# Designing a minibinder for an Actinomycetes macro domain

The target is a macro domain-containing protein from Actinomycetes.

Target sequence: MTDLTVHLGDITRFPADAIVNAANPSLLGGGGVDGAIHRAAGPQLLAACRSLGGARVGEAKSTAAFGIATARMIIHTVGPVYREHEPHRAAELLADCYRHSLDLAEGMTSIAFPAISTGAYGYPAQAAAGVAVGAIRQWMTAHPSTSLRTITLVAHSAADERVLRDALAR

Starting binder: MELKLTAEERLKLLDEIISELEKKLASGSLSDDEREDLEDEIFFLKNQKFQVEVFGDSEMGKIIAKYMKYEAGNAKESLERVRSN

Predicted complex (target, then binder):
């Protein structure tokens, strides 16, 4: 039985077997949570990411967590820039980020997600939360034998936490 | 996706921006907050330079260039911002 929960806090300090990084297509670092993860993990993360060769929007790829002691694995996923797509296509791509990240967490007990695409990439927060919760629930239904016990959506602000809790209540 | 500059042109612009910011950092007239902000900007731009060096004008490089617009603007816009300060 897998729990889907919301946590207000810093994903780089959140204990989970896997944490997800909201990356850009280079997988070589950026701003926001991506920058925070790279700073916390140290320079070995960048070296490992170079070997991945980038990723397309909606894809996910994994690395070790290096200097982030609270995690074993980092899953790098590339969310859509909202205005670059028709709304339904942006939703499909965002959902793919969650599904592919969950697939990579096979064999893990816990995974934590940051907000994906809601910052500079412009995805409306309520719509993105709906996509995240929907994609995760669909994945859980499709994988009743998963090793995952806890899936956590980590919010950076109280406002974002409220949006996620509202989405979860539906 | 529309790409206005080649990888070589983007690298040149990034080098110009980084050089200007490093000169400001060396000036010795910055507050602690201004120095920290400037160091963060230089770090971020050097990271963008690395991405351009790795991917160039490849298909992935074109996608990355498009995404750079949303993270910190493209190199040409960034240089104009620095020069206007």
């Amino acid at each position: 039985m897998t729990d889907l929960t919301v946590h207000l806090g810093d994903i780089t300090r959140f204990p989970a077997d896997a944490i997800v990084n909201a990356a850009n297509p280079s997988l070589l670092g950026g701003g926001g949570v991506d920058g925070a993860i790279h700073r916390a993990a140290g320079p070995q993360l960048l070296a490992a990411c170079r070997s991945l060769g980038g990723a397309r929007v909606g894809e996910a790829k994994s690395t070790a967590a290096f200097g982030i002691a609270t995690a074993r694995m980092i899953i790098h996923t590339v969310g859509p820039v909202y205005r670059e797509h028709e709304p339904h296509r942006a939703a499909e791509l965002l959902a793919d980020c969650y599904r592919h990240s969950l697939d990579l967490a096979e064999g893990m007990t816990s995974i934590a997600f940051p907000a994906i695409s809601t910052g500079a990439y412009g995805y409306p927060a309520q719509a993105a939360a709906g996509v995240a919760v929907g994609a995760i629930r669909q994945w859980m239904t499709a994988h009743p034998s998963t090793s995952l016990r806890t899936i956590t959506l980590v919010a950076h602000s109280a406002a974002d936490e409220r949006v996620l809790r509202d989405a979860l209540a539906r | 996706m529309e790409l206005k500059l080649t990888a070589e042109e983007r690298l040149k612009l990034l080098d110009e921006i980084i050089s200007e910011l490093e000169k400001k950092l060396a000036s010795g007239s910055l507050s602690d907050d201004e120095r920290e902000d400037l160091e963060d900007e230089i770090f971020f731009l050097k990271n963008q330079k690395f991405q351009v060096e790795v991917f160039g004008d490849s298909e992935m490089g074109k996608i990355i260039a498009k995404y750079m617009k949303y993270e910190a603007g493209n190199a040409k816009e960034s240089l104009e911002r620095v020069r206007s300060n």

All structures and effects on binding described here are computed estimates, and none has been tested in the laboratory.

## Candidate 1

What happens with threonine in place of the binder's Phe55, phenylalanine in place of Met60 and threonine in place of Glu71?

Prediction: Modelled affinity falls, so the starting design remains the parent, the best design so far. In it, Phe55 rests against target Ser26, Leu28 and Gly53, Met60 only grazes the target, and Glu71 hydrogen-bonds to target Asn24 and Tyr121. The candidate has no reliable placement, and no single change can be blamed.

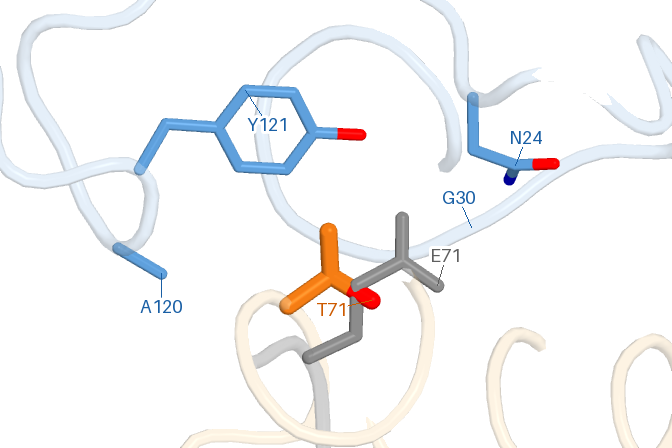
Threonine (orange) in place of Glu71 (gray), with target Asn24 and Tyr121 among the residues in blue. In every panel, a dashed line is a polar contact in that particular model; the text goes by what most predictions agree on, which may be fewer bonds.

## Candidate 2

How does the binder fare with isoleucine in place of Tyr67?

Prediction: Its predicted affinity falls. From helix 3, the tyrosine lies against target Pro25, Val57, Val81 and Tyr121. The new pose is uncertain, but a shorter, branched side chain probably cannot span this largely nonpolar patch.

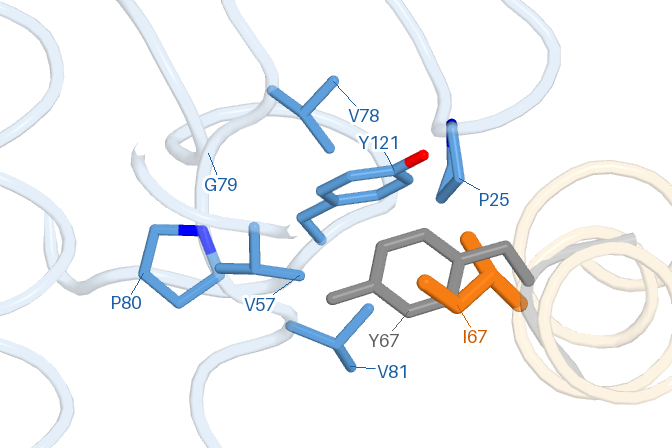
Isoleucine in place of Tyr67, with target Pro25, Val57, Val81 and Tyr121.

## Candidate 3

What about glycine in place of Tyr70?

Prediction: Expected affinity falls. This helix 3 tyrosine touches target Val81, Arg83 and Tyr121 and hydrogen-bonds to target Glu84. Glycine has no side chain to offer them and may also loosen the helix, though the resulting complex is too uncertain to confirm this.

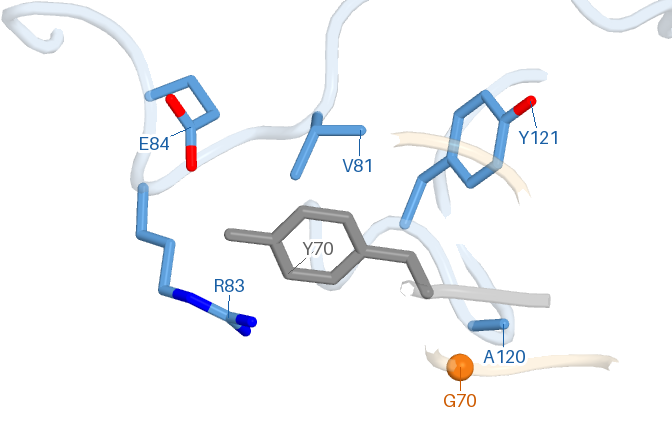
Glycine in place of Tyr70, with target Val81, Arg83, Glu84 and Tyr121.

## Candidate 4

What does glutamate in place of Lys12 do?

Prediction: Computed affinity rises, and this candidate becomes the parent. The change reverses a charge on helix 1, where neither side chain keeps steady contact with the target. The contacts leave the gain unexplained.

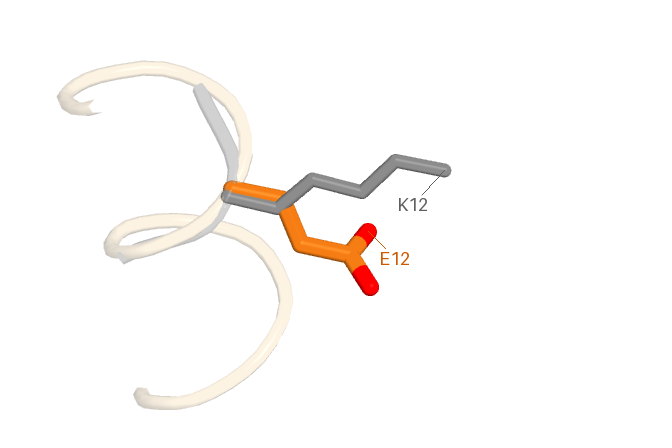
Glutamate in place of Lys12, with the old binder overlaid on the new pose and no target residue near enough to draw.

## Candidate 5

What follows from tyrosine in place of Val54, threonine in place of Tyr67 and histidine in place of Glu71?

Prediction: There is a steep fall in predicted affinity. In the parent, Val54 meets target Leu28, Tyr67 covers the patch around target Pro25 and Val81 while hydrogen-bonding to the backbone of target Gly79, and Glu71 bonds to target Asn24 and Tyr121. Disturbing them together is plausibly costly, but no dependable pose emerges and the effects cannot be separated.

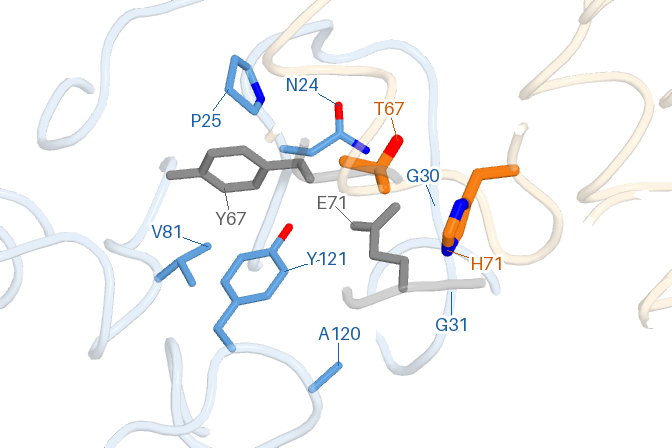
Threonine in place of Tyr67 and histidine in place of Glu71, overlaid on the parent's pose near target Asn24, Pro25, Val81 and Tyr121.

## Candidate 6

What is the effect of glutamate in place of Gln51?

Prediction: Modelled affinity falls. On helix 2, the glutamine touches target Leu28 and hydrogen-bonds to target Ser26 and the Gly29 backbone. Glutamate has a similar shape but is charged and lacks the amide's hydrogen-bond donor, which may suit this loop poorly. Its own contacts cannot be assigned reliably.

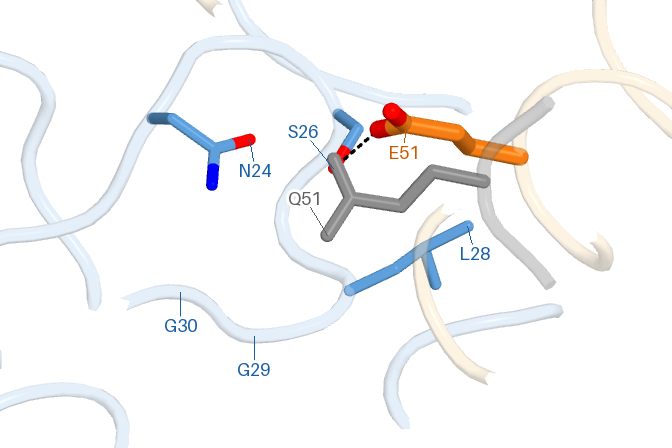
Glutamate in place of Gln51, with target Ser26, Leu28 and Gly29.

## Candidate 7

How does alanine in place of the binder's Phe50 compare?

Prediction: The predicted affinity rises, and Ala50 joins Glu12 in the parent. The phenylalanine lies against target Leu28, Leu46 and Arg50, whereas alanine reaches only Leu46. Meanwhile, binder Asn47 gains contact with target Gly29, and binder Glu53 forms a salt bridge with target Arg50. Removing the ring may make room for these neighbours to engage.

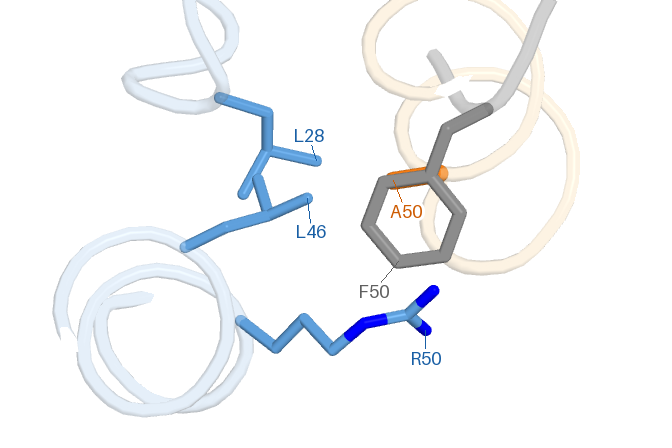
Alanine in place of Phe50, with target Leu28, Leu46 and Arg50.

## Candidate 8

What happens with proline in place of Phe43?

Prediction: Expected affinity falls sharply. The ring leans on target His38 and Arg39, while proline makes no lasting contact. Binder Ala50 also leaves target Leu46, and the salt bridge from binder Glu53 disappears. Proline lacks a backbone hydrogen-bond donor, so distortion of helix 2 could account for these wider losses.

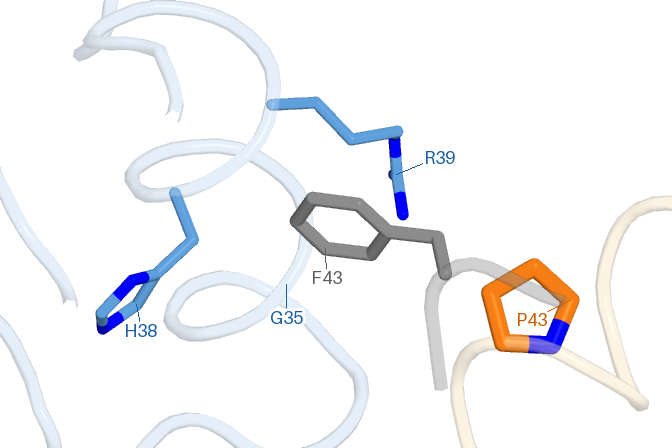
Proline in place of Phe43, with target Gly35, His38 and Arg39.

## Candidate 9

What about glutamine in place of Met60?

Prediction: Computed affinity stays about level, and the parent is kept. Methionine only brushes target Pro25 and Ala55, while glutamine hydrogen-bonds to the backbone of target Gly53. That gain may be offset as binder Ile63 and Lys66 lose their packing against target Pro25 and Glu84, respectively.

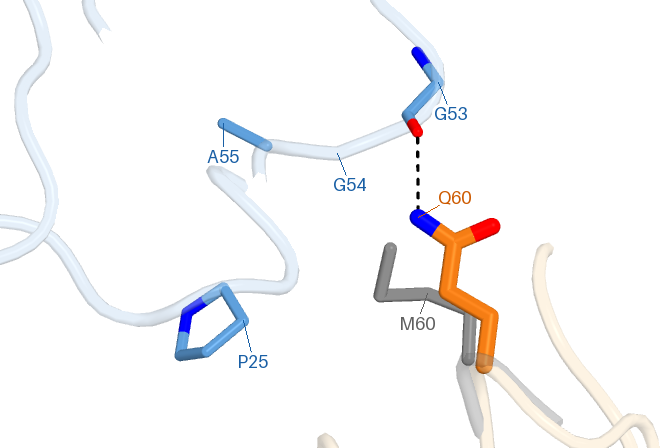
Glutamine in place of Met60, with target Pro25, Gly53 and Ala55.

## Candidate 10

What does serine in place of Tyr67 do?

Prediction: It brings a large fall in predicted affinity. Serine still touches target Pro25 and hydrogen-bonds to target Tyr121, but it no longer reaches target Val57 or Val81. Binder Lys66 also loses its salt bridge to target Glu84. A small polar group appears unable to replace the ring's broad coverage.

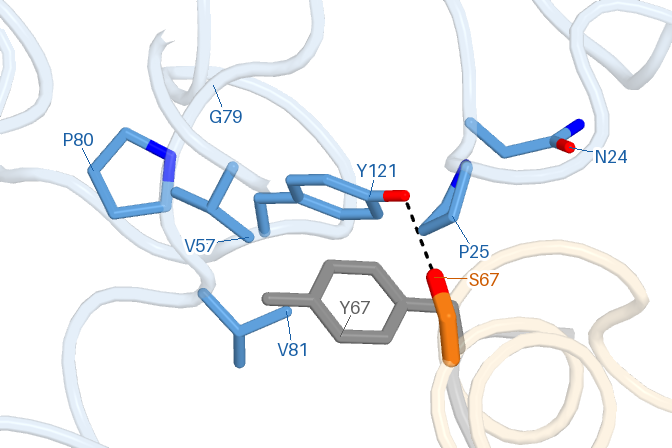
Serine in place of Tyr67, with target Pro25, Val57, Val81 and Tyr121.

## Candidate 11

How does the binder fare with tyrosine in place of Phe55?

Prediction: Modelled affinity falls steeply. The ring stays against target Ser26 and Leu28 but loses target Gly53 and Gly54. Binder Ala50 parts from target Leu46, and binder Glu53 loses its salt bridge. The added hydroxyl may fit poorly beside the glycines and shift helix 2.

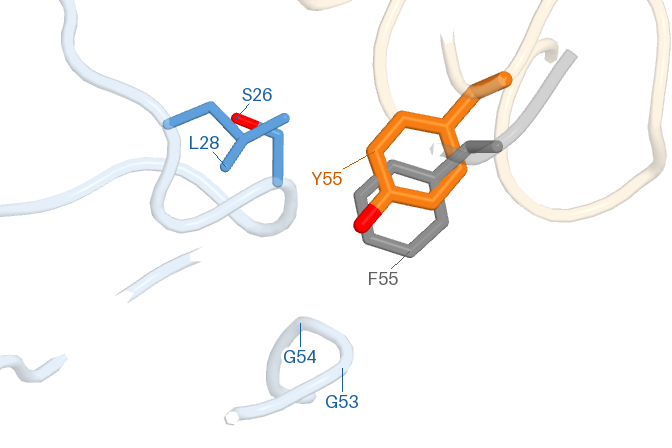
Tyrosine in place of Phe55, with target Ser26, Leu28, Gly53 and Gly54.

## Candidate 12

What follows from arginine in place of Ala50, aspartate in place of Gln51 and glutamine in place of Tyr67?

Prediction: Affinity is predicted to fall a long way. The parent uses these positions to touch target Leu46, bond to the target's Ser26 loop and cover the patch around target Val81. Charged or strongly polar replacements may suit those surfaces badly, but the pose is unresolved and no change is isolated.

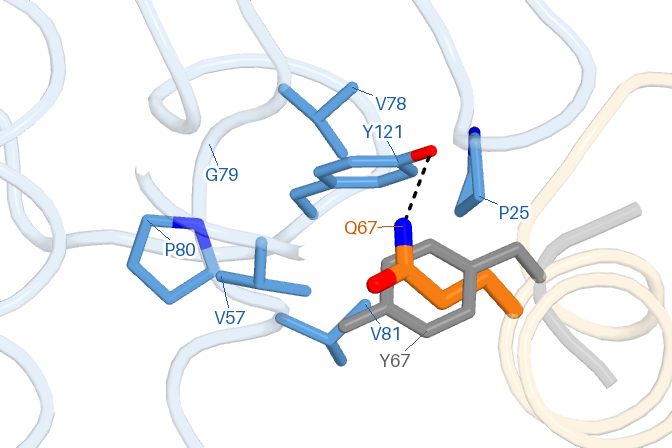
Glutamine in place of Tyr67, with target Pro25, Val57, Val81 and Tyr121.

## Candidate 13

What happens with glutamate in place of Lys23, alanine in place of Gln51 and tyrosine in place of Met68?

Prediction: Computed affinity rises greatly, and all three changes pass into the parent. Position 23, on helix 1, has no steady target contact before or after. Alanine gives up the glutamine's hydrogen bonds to target Ser26 and the Gly29 backbone. Where methionine merely skims target Asn24, Tyr68 hydrogen-bonds to it and to the glutamine's former partners.

Helix 3 thus seems to take over a job from helix 2, perhaps using space that alanine frees. This candidate alone cannot apportion the credit.

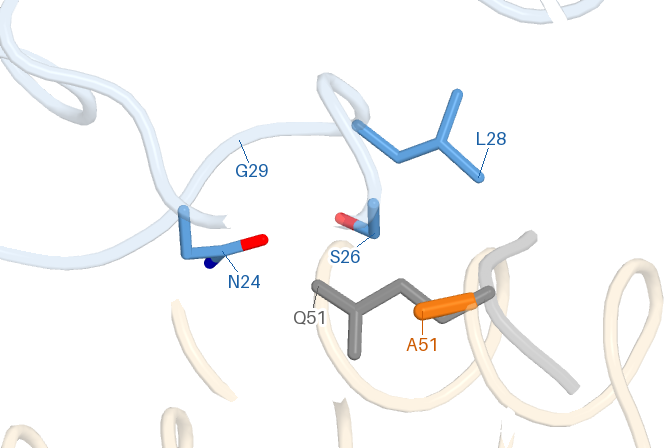
Alanine in place of Gln51, with target Asn24, Ser26, Leu28 and Gly29.

## Candidate 14

What about glutamine in place of Met60, serine in place of Tyr67 and phenylalanine in place of the binder's Ser84?

Prediction: Expected affinity falls. Position 60 remains at the fringe of the interface, and binder position 84 has no lasting contact either way. Ser67 keeps target Pro25 but loses Asn24, Val81 and Tyr121, making the missing ring the likeliest cause, though it is not tested alone here.

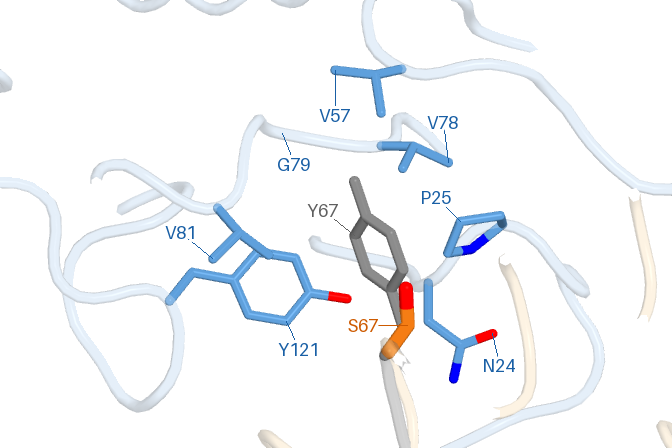
Serine in place of Tyr67, with target Asn24, Pro25, Val81 and Tyr121.

## Candidate 15

What does serine in place of Tyr67 do by itself in this parent?

Prediction: The modelled affinity falls. Serine touches target Pro25 and hydrogen-bonds to target Tyr121, but the ring's contacts with target Asn24 and Val81 are gone, as is binder Glu71's hydrogen bond to Tyr121. This change alone is therefore enough to produce a setback like the previous one.

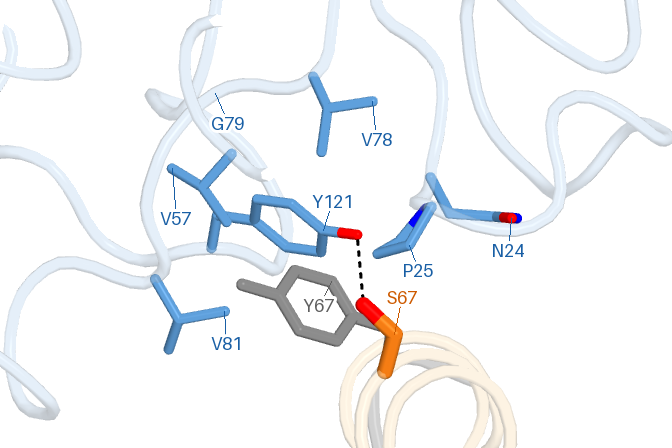
Serine in place of Tyr67, beside target Asn24, Pro25, Val81 and Tyr121.

## Candidate 16

What is the effect of asparagine in place of Tyr68?

Prediction: A sharp fall in predicted affinity follows. Asparagine makes no steady target contact, so the hydrogen bonds to target Asn24, Ser26 and the Gly29 backbone vanish. Although polar, it is probably too short to reach the loop, and binder Ala51 has no polar side chain to compensate. This supports a major role for Tyr68 in the parent.

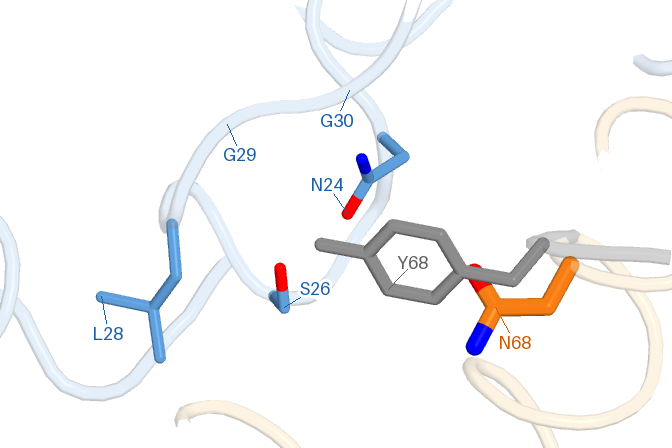
Asparagine in place of Tyr68, with target Asn24, Ser26 and Gly29.

## Candidate 17

How does glutamine in place of Met60 fare by itself in this parent?

Prediction: Computed affinity is essentially unchanged, and methionine stays. Glutamine trades glancing contacts for a hydrogen bond to the backbone of target Gly53. Binder Ala50 regains target Leu46, while binder Tyr67 loses target Asn24. A bond at the interface's edge may add little because water can supply a similar one.

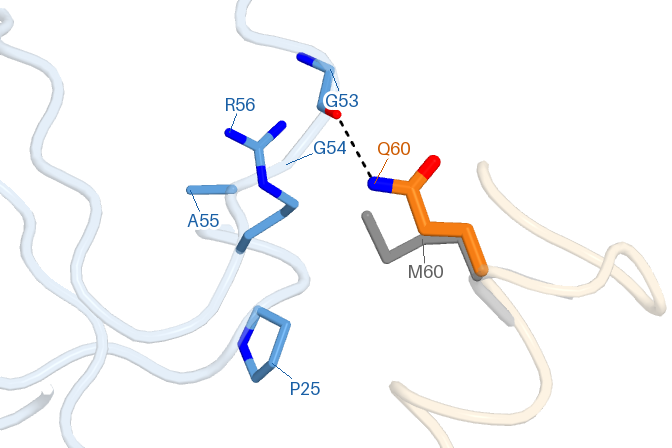
Glutamine in place of Met60, beside target Pro25, Gly53, Ala55 and Arg56.

## The final design and what the target wants

Candidate 13 is the best overall, with predicted affinity far above the start and a confidently modelled interface. It carries Glu12, Glu23, Ala50, Ala51 and Tyr68.

Final binder: MELKLTAEERLELLDEIISELEEKLASGSLSDDEREDLEDEIFFLKNQKAAVEVFGDSEMGKIIAKYYKYEAGNAKESLERVRSN

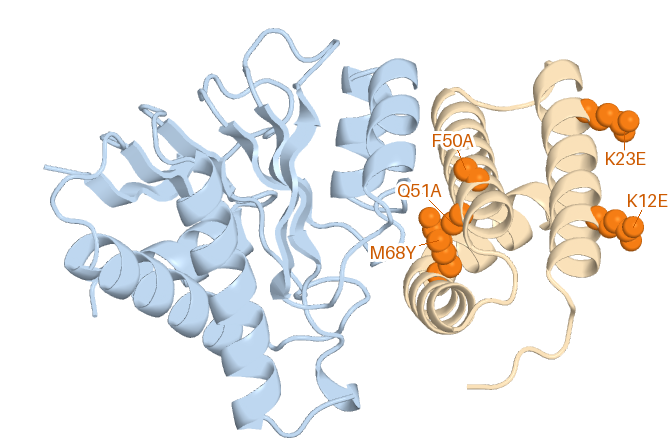
The whole final complex, with the target pale blue, the binder pale orange and side chains that differ from the start as orange spheres.

On helix 3, the predictions favor tyrosines: Tyr67 to cover target Pro25, Val81 and Tyr121, Tyr68 to hydrogen-bond into the target loop from Asn24 to Gly29, and Tyr70 to meet target Val81 and Glu84. Binder Glu71 adds hydrogen bonds, although it is never changed alone.

On helix 2, they favor phenylalanine at 43 against target His38 and Arg39, and at 55 against target Ser26, Leu28 and Gly53. Alanine suits position 50, where it accompanies the salt bridge from binder Glu53 to target Arg50, and is accepted at 51 alongside Tyr68. Away from the interface, Glu12 is favored for unclear reasons, while the contribution of Glu23 is unknown.

The predictions argue against smaller side chains at 67, 68 and 70, proline at 43, an added hydroxyl at 55 and a negative charge at 51. An extra hydrogen bond from position 60 brings no clear predicted gain.